The target is LPS-assembly lipoprotein from Pseudomonadota.

Target sequence: MSSSDKTFPRRGCPPTPSLPHTGGRAALSRRAVLLAPLALAACGFTPAYAPGGAATALLGTVRAQDPTDKNGFDLVERLEERLGRPENHRYDLAYTITTEAVGVGITTENDITRYNLKGVIDYTLSDRATGERLAGGRVQSFTAYSATGSTVAGLAAEEDAAYRLMRILADQITARLIAVSPSLP

Starting minibinder sequence: GGVVFEMLRRNLREVLDFVREKLGLRDVRVIREGPEYAEIEVDVEEEWQIRLIYRIIRRLAAQ

A model of the two together, with the target as the first chain:
């Protein structure tokens, strides 16, 4: 009945696999020190800062289309956090955002208790100078929110879910662009 | 309510077009037009719209 409610944990950071040691305290502290930096590097940090990495060549080169709604604004804000704010960009990134709320939890009285906000983004990366399509794809994800509470609380929950969803989708687009960046002109 | 935005005079038309046509905010008034700067008042009800308009103004100012 309540065993499936942990499907979608959130905070933008995966739980560090804190390594609880099963043995001696001195050995744990030394190994925990070595493992802690690796865990911190994986949380919310992109390889865009690694010297010689593929993402370094992409930094500051991508201009996302100007947004015209809140979802677009949140998407572009996250993209610029990851890819840098372009000043004299080489690539244009176009996108189309579609979202849908889907009820996923019900009570024994058939009342919906939870929703997944599903998001799909189709994106295209083009050469600024020629207009040539260089890359593109479709990313999708979802975030959960509670249907319980007042109308005001429900609207706030959906808005928060949409905000978190846009950040997840932006990170997926970023990863896709980094993966193809060695083949870009 | 009404929020006031300042921009370079040369960018006034493009900012008005963005606010009216792209954001669909039709309650927009030019309240001052000086030699170098202009000011508009926009009926903005959400904080993200304020931040977006500033982003556009900053982008246009930088070219």
């Amino acid at each position: 009945m309540s065993s499936s409610d942990k499907t979608f944990p959130r905070r933008g950071c995966p739980p560090t696999p804190s390594l609880p040691h099963t043995g001696g305290r001195a050995a744990l502290s030394r190994r925990a020190v070595l493992l802690a930096p690796l865990a911190l590097a994986a949380c919310g940090f992109t390889p865009a800062y690694a010297p010689g990495g593929a993402a370094t060549a992409l930094l500051g080169t991508v201009r996302a289309q100007d947004p015209t709604d809140k979802n677009g604004f949140d998407l572009v804000e996250r993209l610029e956090e990851r890819l840098g704010r372009p000043e004299n960009h080489r690539y244009d990134l176009a996108y189309t955002i579609t979202t849908e709320a889907v009820g996923v939890g019900i009570t024994t009285e058939n009342d919906i208790t939870r929703y997944n906000l599903k998001g799909v983004i189709d994106y295209t990366l083009s050469d600024r100078a020629t207009g040539e399509r260089l890359a593109g794809g479709r990313v999708q994800s979802f975030t959960a929110y509670s249907a319980t509470g007042s109308t005001v609380a429900g609207l706030a929950a959906e808005e928060d879910a949409a905000y978190r969803l846009m950040r997840i989708l932006a990170d997926q687009i970023t990863a896709r662009l980094i993966a193809v960046s060695p083949s870009l002109p | 309510g009404g929020v006031v935005f300042e921009m370079l005079r040369r960018n006034l038309r493009e900012v008005l077009d963005f606010v009216r046509e792209k954001l669909g905010l039709r309650d927009v008034r030019v309240i001052r037009e000086g030699p170098e700067y202009a000011e508009i008042e926009v009926d903005v009800e959400e904080e993200w719209q304020i931040r977006l308009i500033y982003r556009i103004i900053r982008r246009l100012a930088a070219q």

All structures here are predicted, and each outcome comes from comparing modelled interfaces, with nothing measured in the lab.

Round 1 makes the substitutions R51A/R55K in the starting design, and the pair is computed to be strongly unfavorable. Both positions lie on binder helix 2, where R51 rests against target F73 and forms a salt bridge with target E77, while R55 pairs with target E80. Alanine gives up both reach and charge, and lysine stays positive but offers fewer hydrogen-bond donors than arginine. The model cannot place the variant with confidence, and either change could be responsible. The starting design remains the baseline.

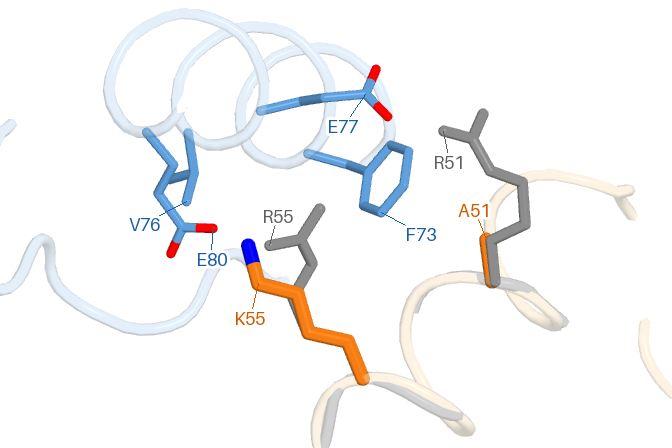
R51A/R55K laid onto the earlier design's pose, with old side chains in gray, new ones in orange and target F73, V76, E77 and E80 in blue. Each close-up shows one of several predicted models, with close polar atoms joined by dashes; a bond that most other predictions lack is treated as absent in the text.

Round 2, R58D/R59E, is expected to hurt badly and is dropped. On binder helix 2, R58 sits near target R85 and R59 near target R63, so acidic replacements might seem to relieve repulsion. However, R59 also forms a salt bridge with target D66, which a glutamate would repel. That may be why no reliable binding mode emerges, though the two reversals are not tested separately.

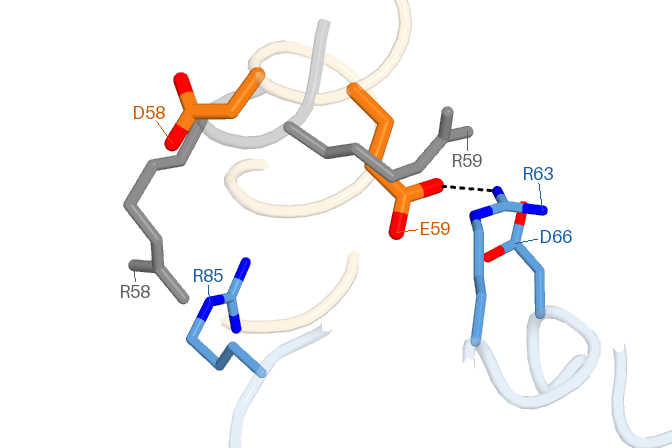
R58D/R59E with target R63, D66 and R85.

In round 3, L52V makes the design more likely to bind, by the model. This helix 2 position contacts target P67 and F73 with either leucine or valine, but the binder shifts with the shorter side chain. Binder F18 now meets target D66, binder W48 reaches target T68, and binder R55 hydrogen-bonds to the backbone of target A64. Valine probably lets the surrounding residues settle while preserving the nonpolar contact. L52V enters the baseline.

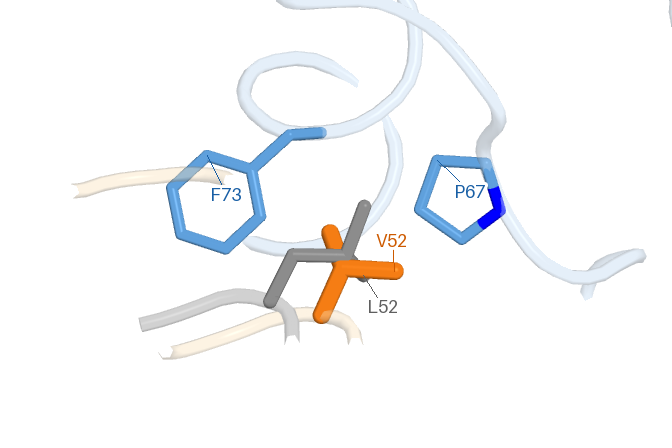
L52V with target P67 and F73.

Round 4 tries I56H, which is computed to be highly unfavorable. Binder I56, a turn along helix 2 from V52, lies against target D66. With histidine, the binder's placement becomes uncertain. A flat, polar ring may fit poorly in a space that accepts a branched aliphatic side chain, even with an acid nearby. The baseline is unchanged.

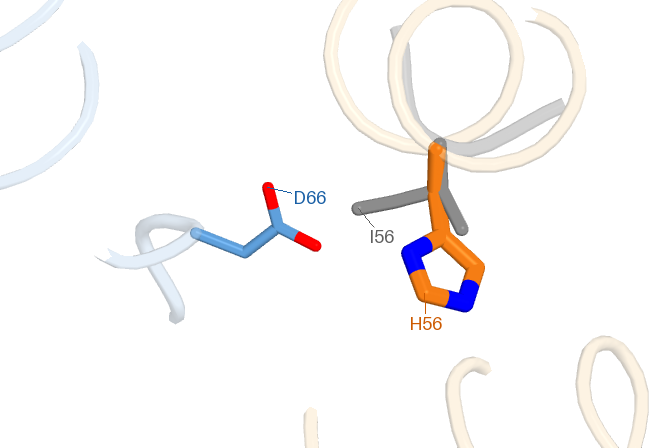
I56H with target D66.

Round 5 makes I56V at the same position, and this is expected to help. Valine touches target D66 just as isoleucine does, so the contacts alone do not explain the gain. It keeps the branched, nonpolar shape with one carbon fewer, which, taken with the histidine result, suggests that room is limited here. V56 is carried forward.

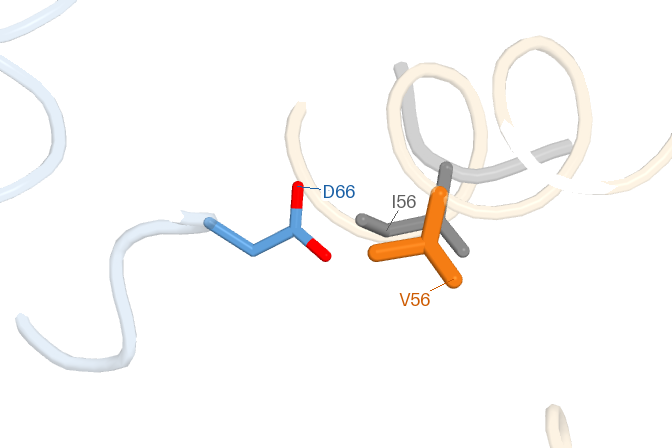
I56V with target D66.

With V52H in round 6, the model finds the design much less likely to bind. Binder V52 sits against the rings of target P67 and F73, whereas the histidine variant has no dependable position on the target. Histidine is larger and more polar, and it plausibly crowds this nonpolar patch or buries nitrogens that lack partners. V52 stays.

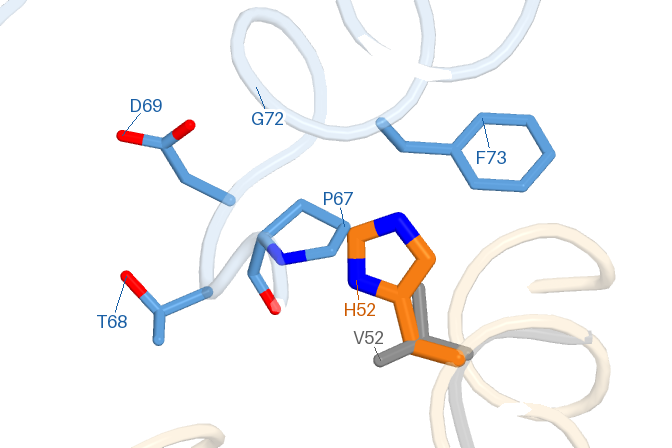
V52H laid onto the earlier design's pose, with target P67, T68, D69, G72 and F73.

Round 7 combines I31V/Y54R and is computed to be favorable. Binder position 31 is on strand 2 and position 54 on helix 2, and neither holds a consistent contact with the target before or after. An effect on the binder's own packing or surface charge is possible, but the contacts offer no explanation, and neither substitution can be credited alone. Both join the baseline.

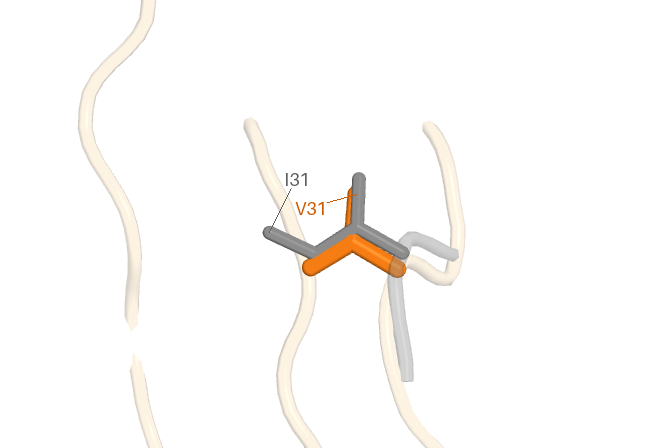
I31V, with no target residue near enough to draw.

Round 8, E6R, is expected to make little difference. The substitution reverses a charge on binder strand 1, where neither glutamate nor arginine steadily engages the target. Extra positive charge therefore does not seem useful in itself, and the baseline keeps E6.

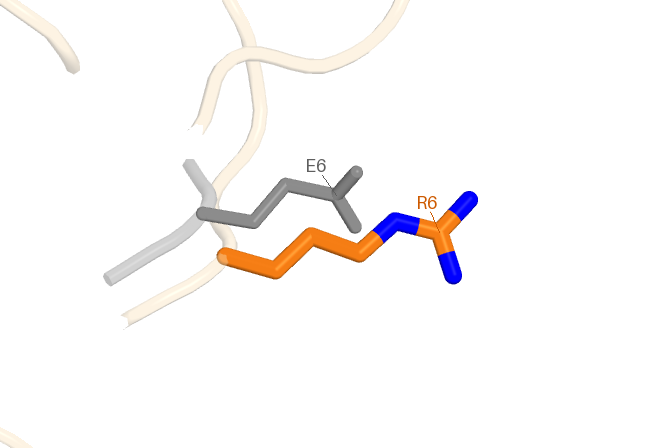
E6R, with no target residue near enough to draw.

In round 9, R51L/V52A leaves the design less likely to bind, according to the model. Leucine at binder position 51 still touches target F73 but cannot form arginine's salt bridge with target E77. Alanine at 52 also keeps F73 but no longer reaches target P67, and binder F18 loses its contact with target T68. Alanine may be too small, the missing charge may matter, or both. Neither substitution is kept.

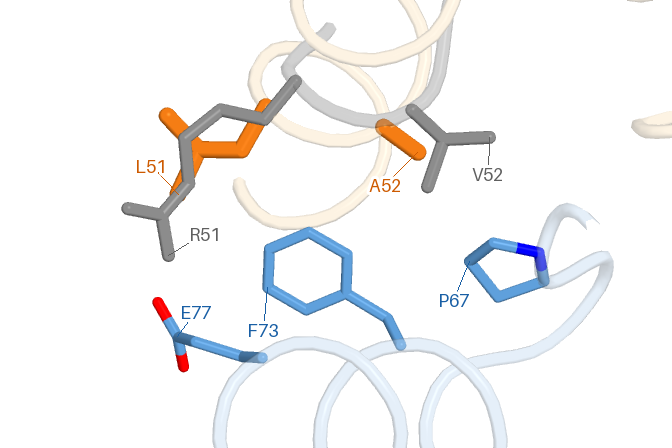
R51L/V52A with target P67, F73 and E77.

Round 10 introduces L23W, which is expected to hurt considerably. On binder helix 1, L23 leans on T68 in a target loop. Tryptophan retains that contact and adds a hydrogen bond to the T68 backbone, so the contacts do not account for the loss. The bulky indole may be hard to accommodate, and a new hydrogen bond does not guarantee a better interface. L23 is retained.

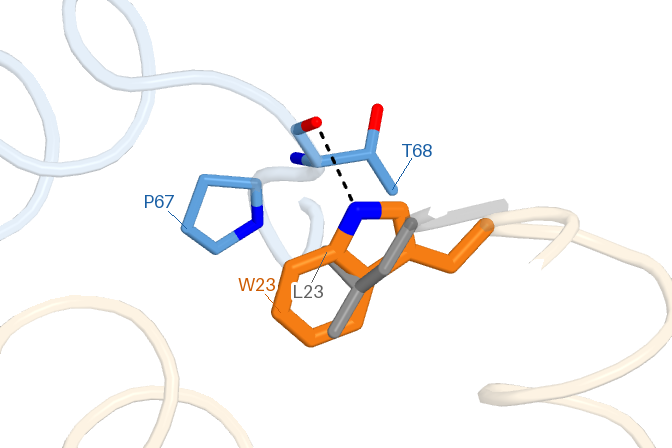
L23W with target P67 and T68.

Round 11, R55L/R59K, is computed to be very unfavorable. In the baseline, binder R55 forms salt bridges with target D66 and E80 and hydrogen-bonds to the backbone of target A64. Binder R59 also pairs with D66 and lies against target R63 despite their like charges. Leucine can make none of R55's polar interactions, and lysine lacks the broad guanidinium group of R59. These losses probably explain why the model finds no convincing complex, although their shares are unknown. Both arginines stay.

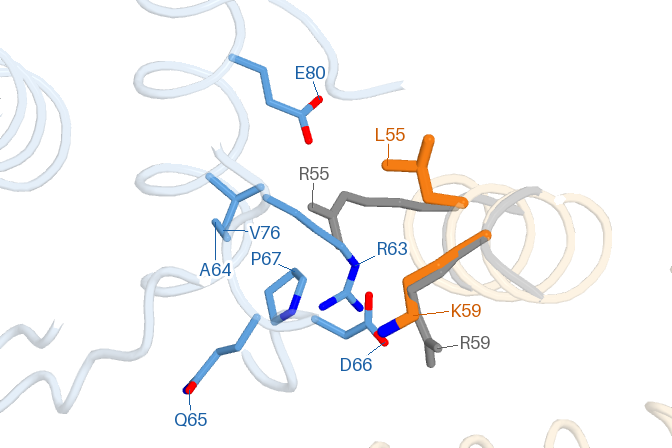
R55L/R59K laid onto the earlier design's pose, with target residues including R63, A64, D66 and E80.

Round 12 tests W48M, and by the model the variant is far less likely to bind. W48, on binder helix 2, spreads across target T68, D69, K70 and F73, where a loop runs into a helix. The methionine variant cannot be reliably positioned. A slim, flexible side chain presumably cannot cover the surface that a rigid indole does, even though both are hydrophobic. The baseline keeps W48.

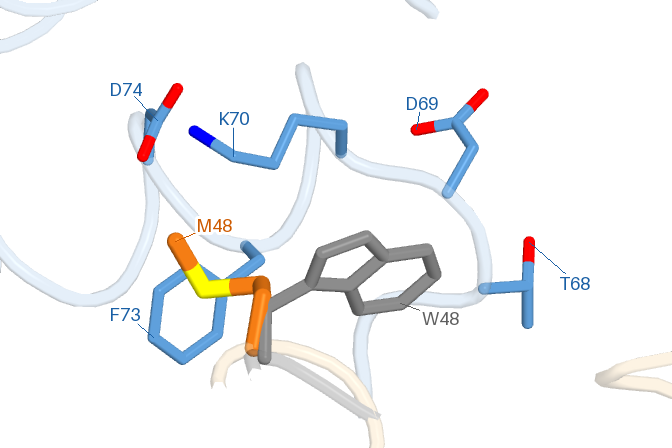
W48M laid onto the earlier design's pose, with target T68, D69, K70, F73 and D74.

In round 13, V4I/V52L is expected to hurt a great deal and is discarded. Binder position 4, on strand 1, has no lasting target contact with either residue. Leucine at 52 still meets target P67 and F73, but binder F18 and W48 both lose target T68, and binder R55 loses its hydrogen bond to target A64. This largely reverses round 3 and points to the longer leucine, although V4I may contribute.

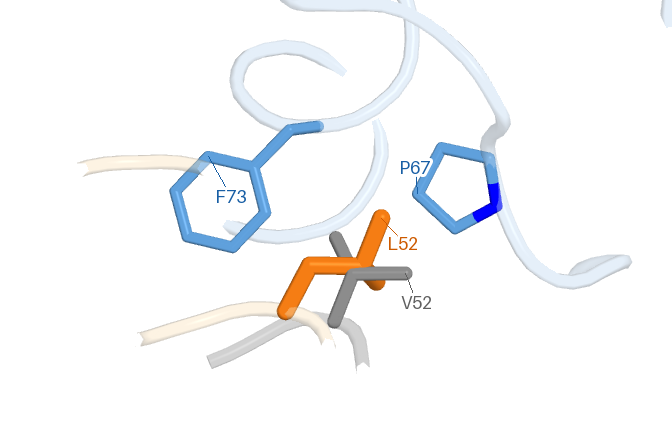
V52L with target P67 and F73.

Round 14 makes L16I/R51K, a pair computed to be favorable. Binder position 16, on helix 1, has no steady contact with the target in either form. Lysine at 51 stays against target F73 but lacks the salt bridge to target E77, so that bridge appears dispensable in this design. No new contact explains the improvement, and it cannot be assigned to one substitution. Both are adopted into the baseline.

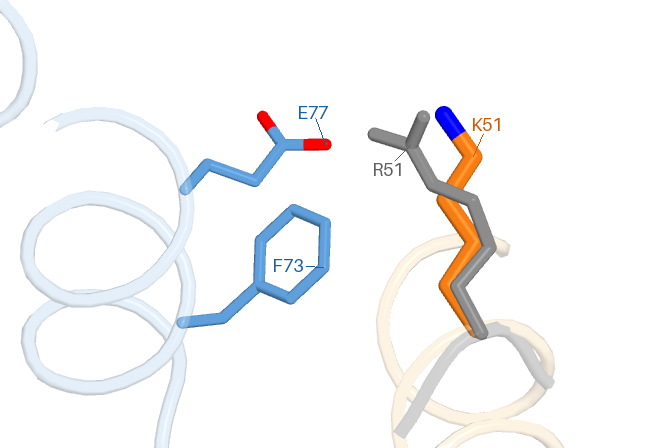
R51K with target F73 and E77.

Round 15, L23V/R55K, makes binding much less likely in the model. Valine at binder position 23 no longer holds target T68. Lysine at 55 keeps the salt bridge to target E80, adds one to E77 and touches P67 and F73, but it gives up D66 and the A64 backbone. Binder F18 also loses target D66, and binder W48 loses target F73. Charge alone seems not to reproduce arginine's arrangement, though the shorter side chain at 23 may share the blame. The baseline stands.

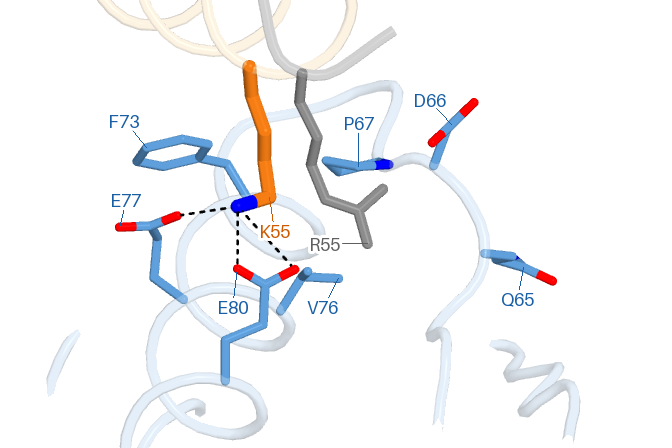
R55K with target residues including D66, P67, F73, E77 and E80.

The best design is the one from round 14, which carries L16I/I31V/R51K/V52 packing from L52V, along with Y54R/I56V. By the model, it is far more likely to bind than the starting design.

Final sequence: GGVVFEMLRRNLREVIDFVREKLGLRDVRVVREGPEYAEIEVDVEEEWQIKVIRRVIRRLAAQ

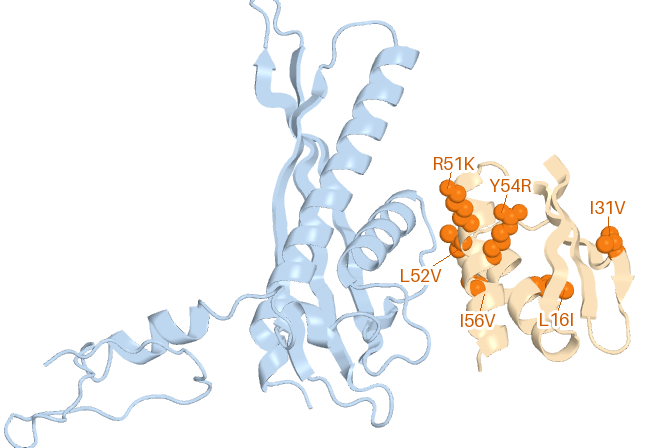
The whole final complex, with the target in pale blue, the binder in pale orange and side chains that differ from the start as orange spheres.

The predictions favor a binder whose helix 2 combines closely fitted nonpolar side chains with well-placed positive charges. Binder position 48 suits a broad aromatic, tryptophan, across target T68, D69, K70 and F73. Positions 52 and 56 do best with the small, branched valine, the first against target P67 and F73 and the second against target D66. Binder R55 links target D66, E80 and the A64 backbone, and binder R59 adds a salt bridge to D66. Position 51 accepts a long, positive side chain along target F73, with no apparent need to pair with target E77. From binder helix 1, F18, K22 and a medium-sized L23 support the target loop around T68.

The predictions argue against histidine at binder position 52 or 56, leucine at 52, tryptophan at 23 and methionine at 48. Replacing R55, making 58 and 59 acidic, removing the charge at 51, and shrinking 52 to alanine or 23 to valine also look risky, although that evidence comes only from paired substitutions.